# Substitutions in a minibinder against an archaeal acylphosphatase

The target is an acylphosphatase from Archaea.

Target sequence: MKKAIRLFIQGTVQGIFFRQFIKEHAEKNKVAGFLRNLEDGRVEIFLEGNTENVDAMAAVCRRGPSHSNIRNVEEKPERLQDFKEFKIFNF

Starting minibinder: SKYEYAREQFRRAMSKLSEEDRKIVLEVLRKMVKFLKENGKKAEDLTLEEVLKLVPEKDRKRFLEAKRKLMSVISPQDFVNVLEELMNQ

Folding the sequences together gives this model.
Amino acid sequence: MKKAIRLFIQGTVQGIFFRQFIKEHAEKNKVAGFLRNLEDGRVEIFLEGNTENVDAMAAVCRRGPSHSNIRNVEEKPERLQDFKEFKIFNF
Amino acid sequence: SKYEYAREQFRRAMSKLSEEDRKIVLEVLRKMVKFLKENGKKAEDLTLEEVLKLVPEKDRKRFLEAKRKLMSVISPQDFVNVLEELMNQ
Repeated sequence: MKKAIRLFIQGTVQGIFFRQFIKEHAEKNKVAGFLRNLEDGRVEIFLEGNTENVDAMAAVCRRGPSHSNIRNVEEKPERLQDFKEFKIFNF
Repeated sequence: SKYEYAREQFRRAMSKLSEEDRKIVLEVLRKMVKFLKENGKKAEDLTLEEVLKLVPEKDRKRFLEAKRKLMSVISPQDFVNVLEELMNQ
């Protein structure tokens, strides 16, 4: 079974290290989607894939890399968008 | 095709904007395409910092508001596909 979720993360999360950490783990967990920085300082992460993989990846996102300061994570269910890979958008 | 789909999503996103916001978005889009072509840069690698340098300072707040509204409707990948198609015209 596949699922999709959207995460909004508040914290010290807009740096290149955080983005690379998320991308690497999404690839390891075979999860597609995207990450982008929002103008309000949050990071938006879309995750899509097998339910177990998406759940594992969501836990990675909530914990973040070592020394990350994650203050809040909002999760919303989403429709499948058929992403084929995990991308970082800088726009 | 992915370009036909992206064009339709862009049309839908633009329809949610006021006439003045659409005008700003189209002007900046034209500058974005020119910038990408001149620098041999892929659309997917465009950064917000680069885009803001193309926008007169007096218009940046309005542009950012219009961008937020636009991007709430069109996905980042579909927007990149729009840029790619325009760069090939």

All structures and binding effects described here are computed, not measured.

## Step 1: Lys67→Ala

Lys67→Ala, in helix 4 of the binder, ranks worse than the starting design. It trades a long, positively charged side chain for a methyl group. Neither version can be placed reliably on the target, so contacts cannot explain the result. The starting design remains the parent sequence.

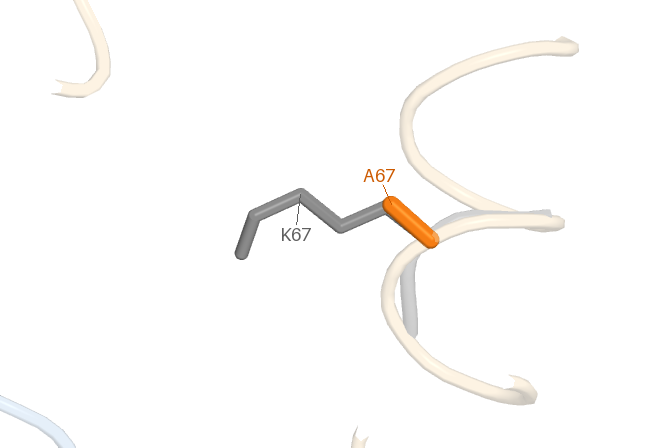
Lys67→Ala with the old binder overlaid on the new pose, the old side chain in gray and the new in orange; target residues, blue in close-ups, are too distant to appear. Each close-up shows one of several predicted models, with close polar atoms joined by dashes; the text follows the consensus of the predictions, so the two can differ.

## Step 2: Lys67→Ile

Lys67→Ile, at the same site, comes out behind in the prediction. Isoleucine also removes the charge but keeps more hydrocarbon than alanine. The binding mode is still unresolved, and the result suggests only that hydrophobic bulk does not make up for lysine, which stays.

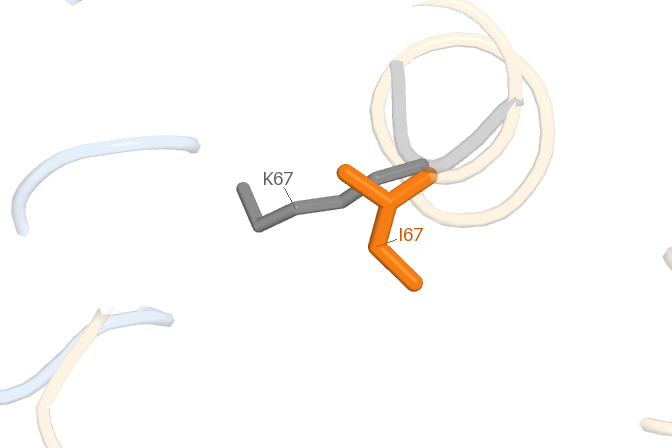
Lys67→Ile with the old binder overlaid on the new pose and no target residue near enough to draw.

## Step 3: Leu48→Asn, Pro76→Leu and Gln77→Asn

With Leu48→Asn in helix 3 and Pro76→Leu and Gln77→Asn in helix 5, the design is less likely to bind, by the model. There is no dependable pose before or after, and the loss cannot be assigned to any one substitution. All three are dropped.

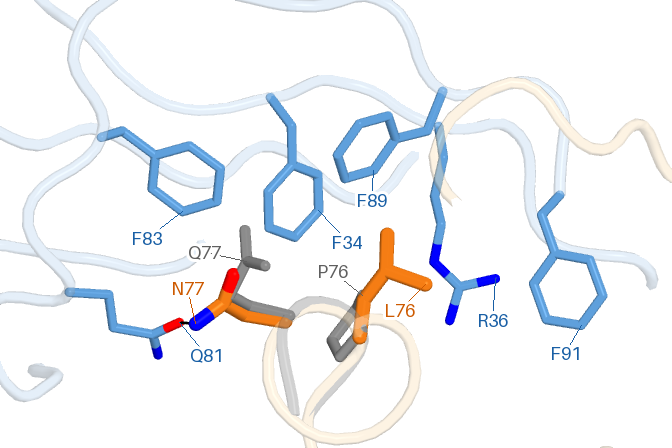
Pro76→Leu and Gln77→Asn, with the old binder overlaid on the new pose, beside target Phe34, Arg36, Gln81, Phe83, Phe89 and Phe91.

## Step 4: Phe79→Leu

Phe79→Leu, in helix 5, is predicted to stabilize the complex. The binder now takes a well-defined position, with Leu79 against the ring of target Phe91, the target's C-terminal residue. Leucine keeps the site hydrophobic with less bulk, which may let the surfaces fit together. Leu79 enters the parent sequence.

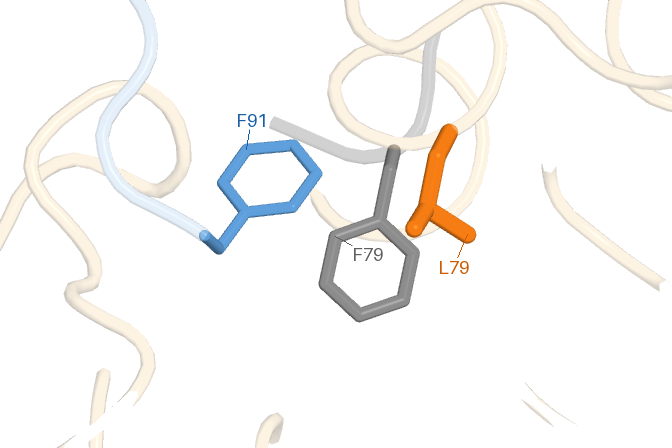
Phe79→Leu beside target Phe91.

## Step 5: Leu46→Gly

The loop substitution Leu46→Gly ranks worse than the parent sequence. Leu46 only grazes target Asn90 and Phe91, yet with glycine the binder's placement becomes uncertain. Losing the side chain and freeing the backbone may loosen the loop leading into helix 3. Leu46 is retained.

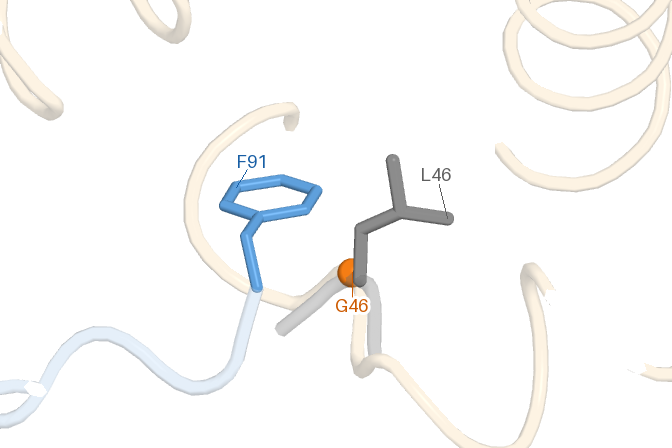
Leu46→Gly near target Phe91.

## Step 6: Gln77→Glu

Gln77→Glu, in helix 5, is expected to reduce affinity. Gln77 lies against target Phe83 and Phe89 and forms a hydrogen bond to target Lys87. Glutamate keeps only the Phe83 contact and makes no salt bridge with that lysine. The two side chains have similar shapes, so the likely cost is a charge placed against aromatic rings. Gln77 stays.

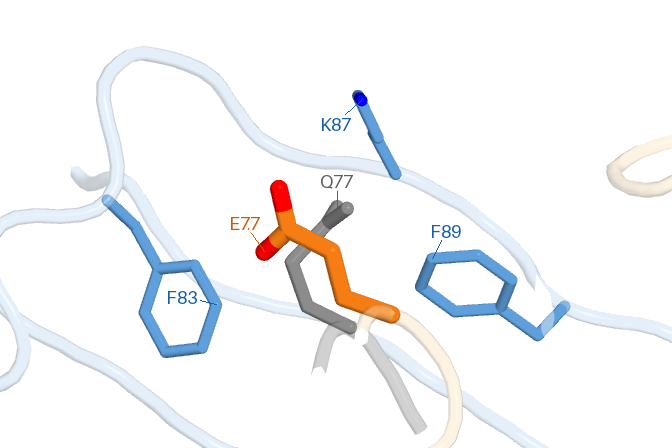
Gln77→Glu with target Phe83, Lys87 and Phe89.

## Step 7: Tyr5→Lys

In helix 1, Tyr5→Lys comes out ahead in the prediction. The tyrosine has no consistent contact with the target, whereas lysine just reaches target Gln81. Meanwhile, binder Gln77 loses its packing against target Phe83. A flexible, charged side chain may suit this polar spot, though so light a contact hardly explains the gain. Lys5 is carried forward.

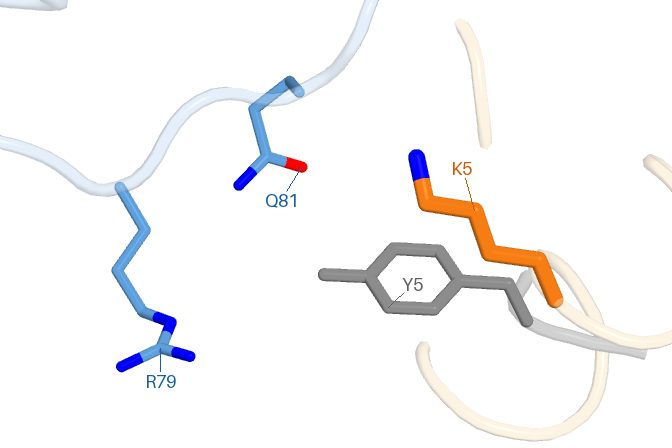
Tyr5→Lys near target Arg79 and Gln81.

## Step 8: Leu79→Met

Leu79→Met, in helix 5, makes the design less likely to bind, by the model. Both side chains rest on target Phe91, so the contacts do not distinguish them. Leucine may offer a better fit than either the more flexible methionine or the bulkier original phenylalanine, and it is kept.

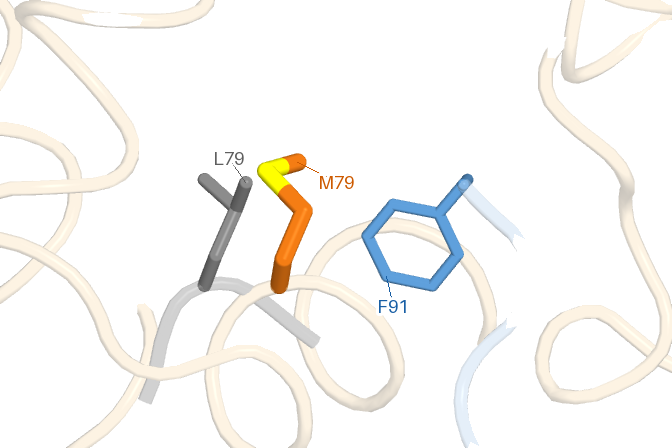
Leu79→Met beside target Phe91.

## Step 9: Met71→Val

Met71→Val, in helix 4, is predicted to destabilize the complex severely. Met71 lies against target Arg36 and Phe91, and with valine the model no longer settles on a binding mode. Valine is probably too short to reach these residues, and its branching next to the backbone is less favorable in a helix. The substitution is discarded.

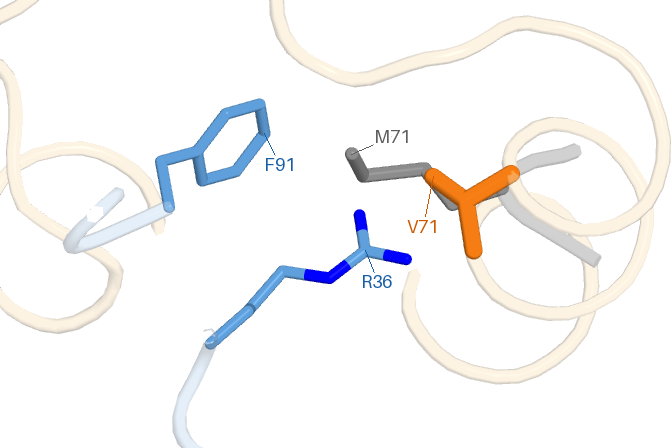
Met71→Val with target Arg36 and Phe91.

## Step 10: Val80→Phe

The design carrying Val80→Phe in helix 5 ranks far worse. Val80 nestles against target Phe89 and Phe91, while the phenylalanine variant has no reliable pose. Aromatic rings can pack well together, but this space seems too tight for another one. Val80 remains.

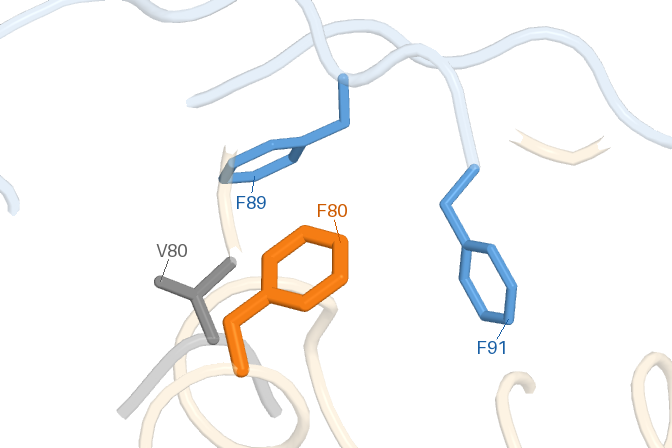
Val80→Phe with target Phe89 and Phe91.

## Step 11: Leu48→Ile

Leu48→Ile, in helix 3, is expected to enhance affinity. Leu48 contacts target Glu39 and Phe91 and shares a main-chain hydrogen bond with target Asn90. Isoleucine preserves the hydrogen bond but gives up the packing, so the contacts do not account for the improvement. Ile48 joins the parent sequence.

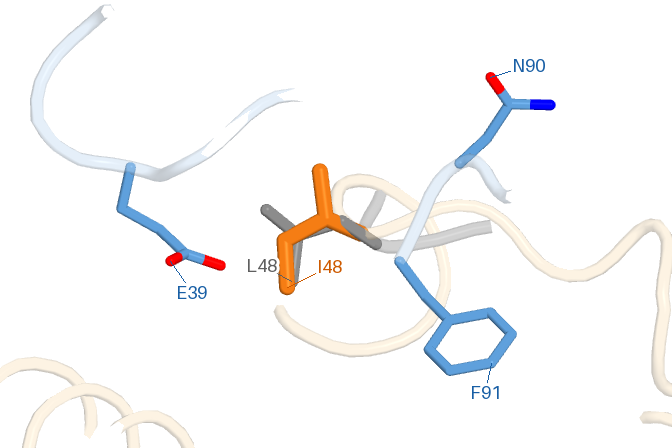
Leu48→Ile with target Glu39, Asn90 and Phe91.

## Step 12: Ile48→Phe

Ile48→Phe, at the same position, falls far behind in the prediction. The backbone hydrogen bond to target Asn90 survives and the new ring meets target Glu39, but binder Leu64 loses its own contact with that glutamate. Since the earlier Leu48 also touches Glu39, the likelier problem is the ring's bulk, which may crowd out Leu64. Ile48 is kept.

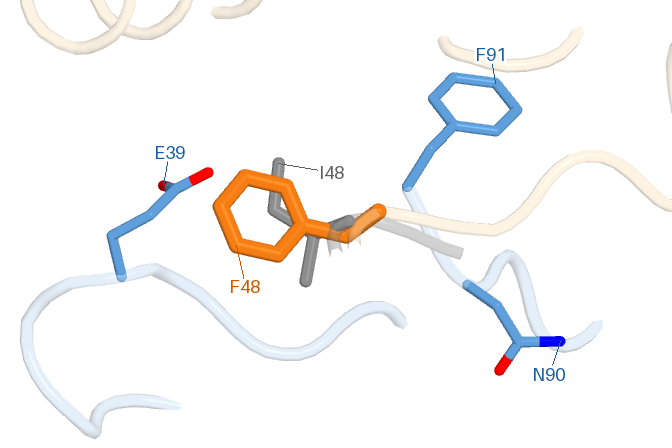
Ile48→Phe with target Glu39, Asn90 and Phe91.

## Step 13: Met71→Leu

With Met71→Leu in helix 4, the design ranks about the same as the parent sequence. Leucine covers target Arg36 and Phe91 as methionine does. It extends farther than valine and suits a helix better, which may be why it is tolerated. With no clear gain, Met71 stays in this step.

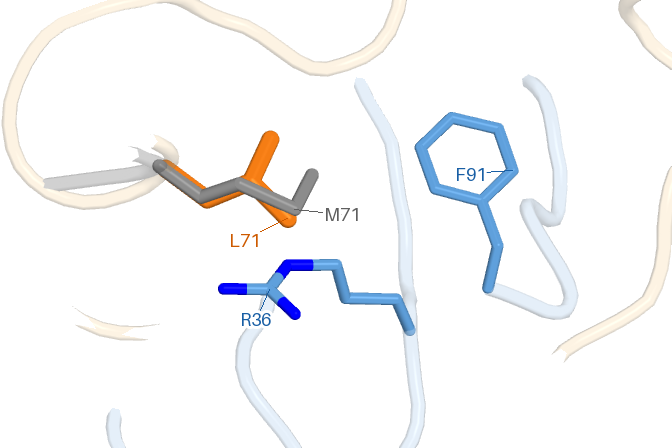
Met71→Leu with target Arg36 and Phe91.

## Step 14: Glu44→Ile

Glu44→Ile, in the loop before helix 3, is expected to reduce affinity sharply. Glu44 forms a salt bridge with target Lys87. Isoleucine instead makes nonpolar contact with target Lys87 and Phe89, and binder Leu64 comes away from target Glu39. The added packing appears to be a poor exchange for the charge pair, and Glu44 is retained.

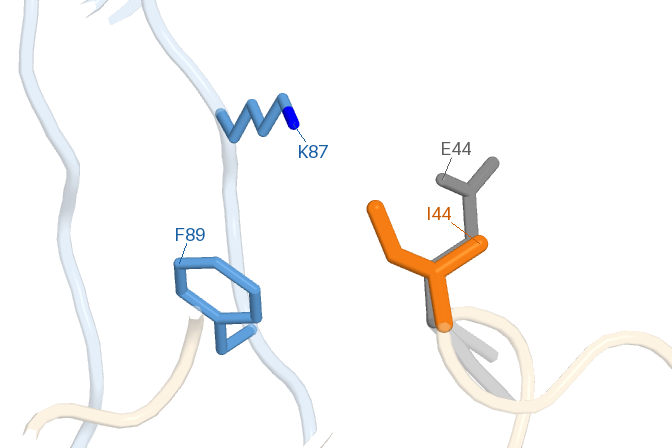
Glu44→Ile with target Lys87 and Phe89.

## Step 15: Lys67→Arg

Lys67→Arg, in helix 4, leaves the design far less likely to bind, by the model. In the parent sequence, Lys67 forms a salt bridge with target Glu39 while lying near the positive charge of target Arg36. Arginine conserves the charge, yet the pose becomes uncertain. Its broader guanidinium group may be harder to accommodate beside Arg36. Lys67 stays.

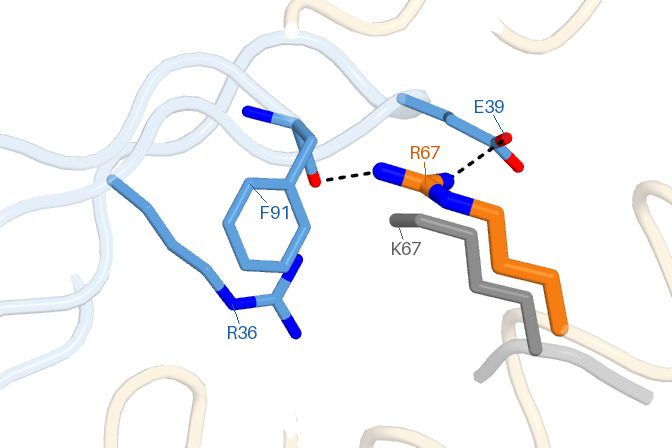
Lys67→Arg with target Arg36, Glu39 and Phe91.

## Step 16: Met32→Ile, Ala43→Gly and Met71→Leu

Together, Met32→Ile in helix 2, Ala43→Gly in the following loop and Met71→Leu in helix 4 are predicted to stabilize the complex. Their own contacts are unchanged: residue 32 has no lasting target partner, residue 43 brushes target Phe91, and residue 71 lies against target Arg36 and Phe91. Elsewhere, binder Lys67 gains packing against Phe91 and binder Leu79 loses it, suggesting a small rearrangement around that ring. Met71→Leu alone is about neutral, so the benefit may come from either of the others or from the combination. All three are kept.

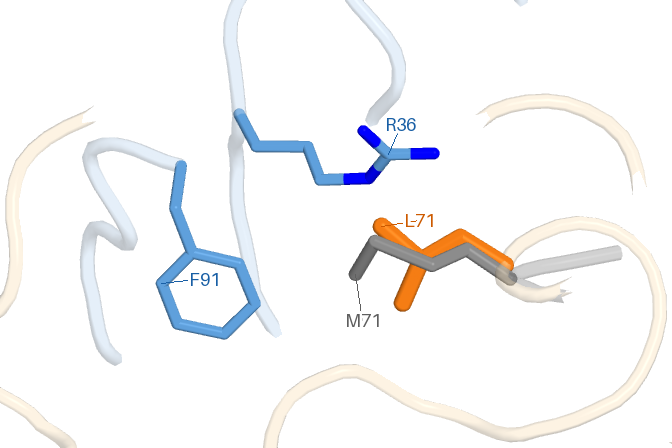
Met71→Leu beside target Arg36 and Phe91.

## The resulting design

The best design is that of step 16, which ranks far better than the start and has a confidently predicted interface. It carries Tyr5→Lys, Met32→Ile, Ala43→Gly, Leu48→Ile, Met71→Leu and Phe79→Leu.

Final sequence: SKYEKAREQFRRAMSKLSEEDRKIVLEVLRKIVKFLKENGKKGEDLTIEEVLKLVPEKDRKRFLEAKRKLLSVISPQDLVNVLEELMNQ

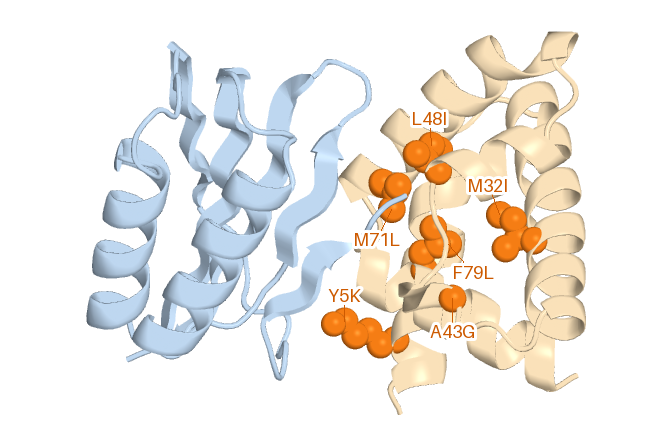
The whole final complex, with the target in pale blue, the binder in pale orange and side chains that differ from the start as orange spheres.

## What this target wants from a binder

The predictions favor modestly sized hydrophobic side chains around the target's C-terminal aromatic residues. Binder Val80 sits against target Phe89 and Phe91, and binder Pro76, never varied alone, meets both of these and target Phe34. Binder position 71 reaches target Arg36 and Phe91 with either leucine or methionine. Leucine is the best residue tried at binder position 79, although its direct contact is absent from the final complex.

Around this core, the favored design makes specific polar contacts. Binder Glu44 forms a salt bridge with target Lys87, and neutral binder Gln77 hydrogen-bonds to the same lysine while resting on target Phe89 and, in the final complex, Phe83 again. Binder Lys5 ends up hydrogen-bonded to the side chain and backbone of target Gln81. Binder Ile48 pairs its backbone with that of target Asn90, and binder Leu64 lies against target Glu39. Lysine is preferred at binder position 67, where it finishes against target Phe91 and hydrogen-bonded to that residue's backbone, despite the nearby charge of target Arg36.

The predictions argue against phenylalanine at binder positions 48, 79 and 80, valine at 71, glycine at 46, a negative charge at 77, and exchanging the salt bridge at 44 for hydrophobic contact. They also disfavor every replacement tried for Lys67, including arginine, so conserving a charge is not enough at that site.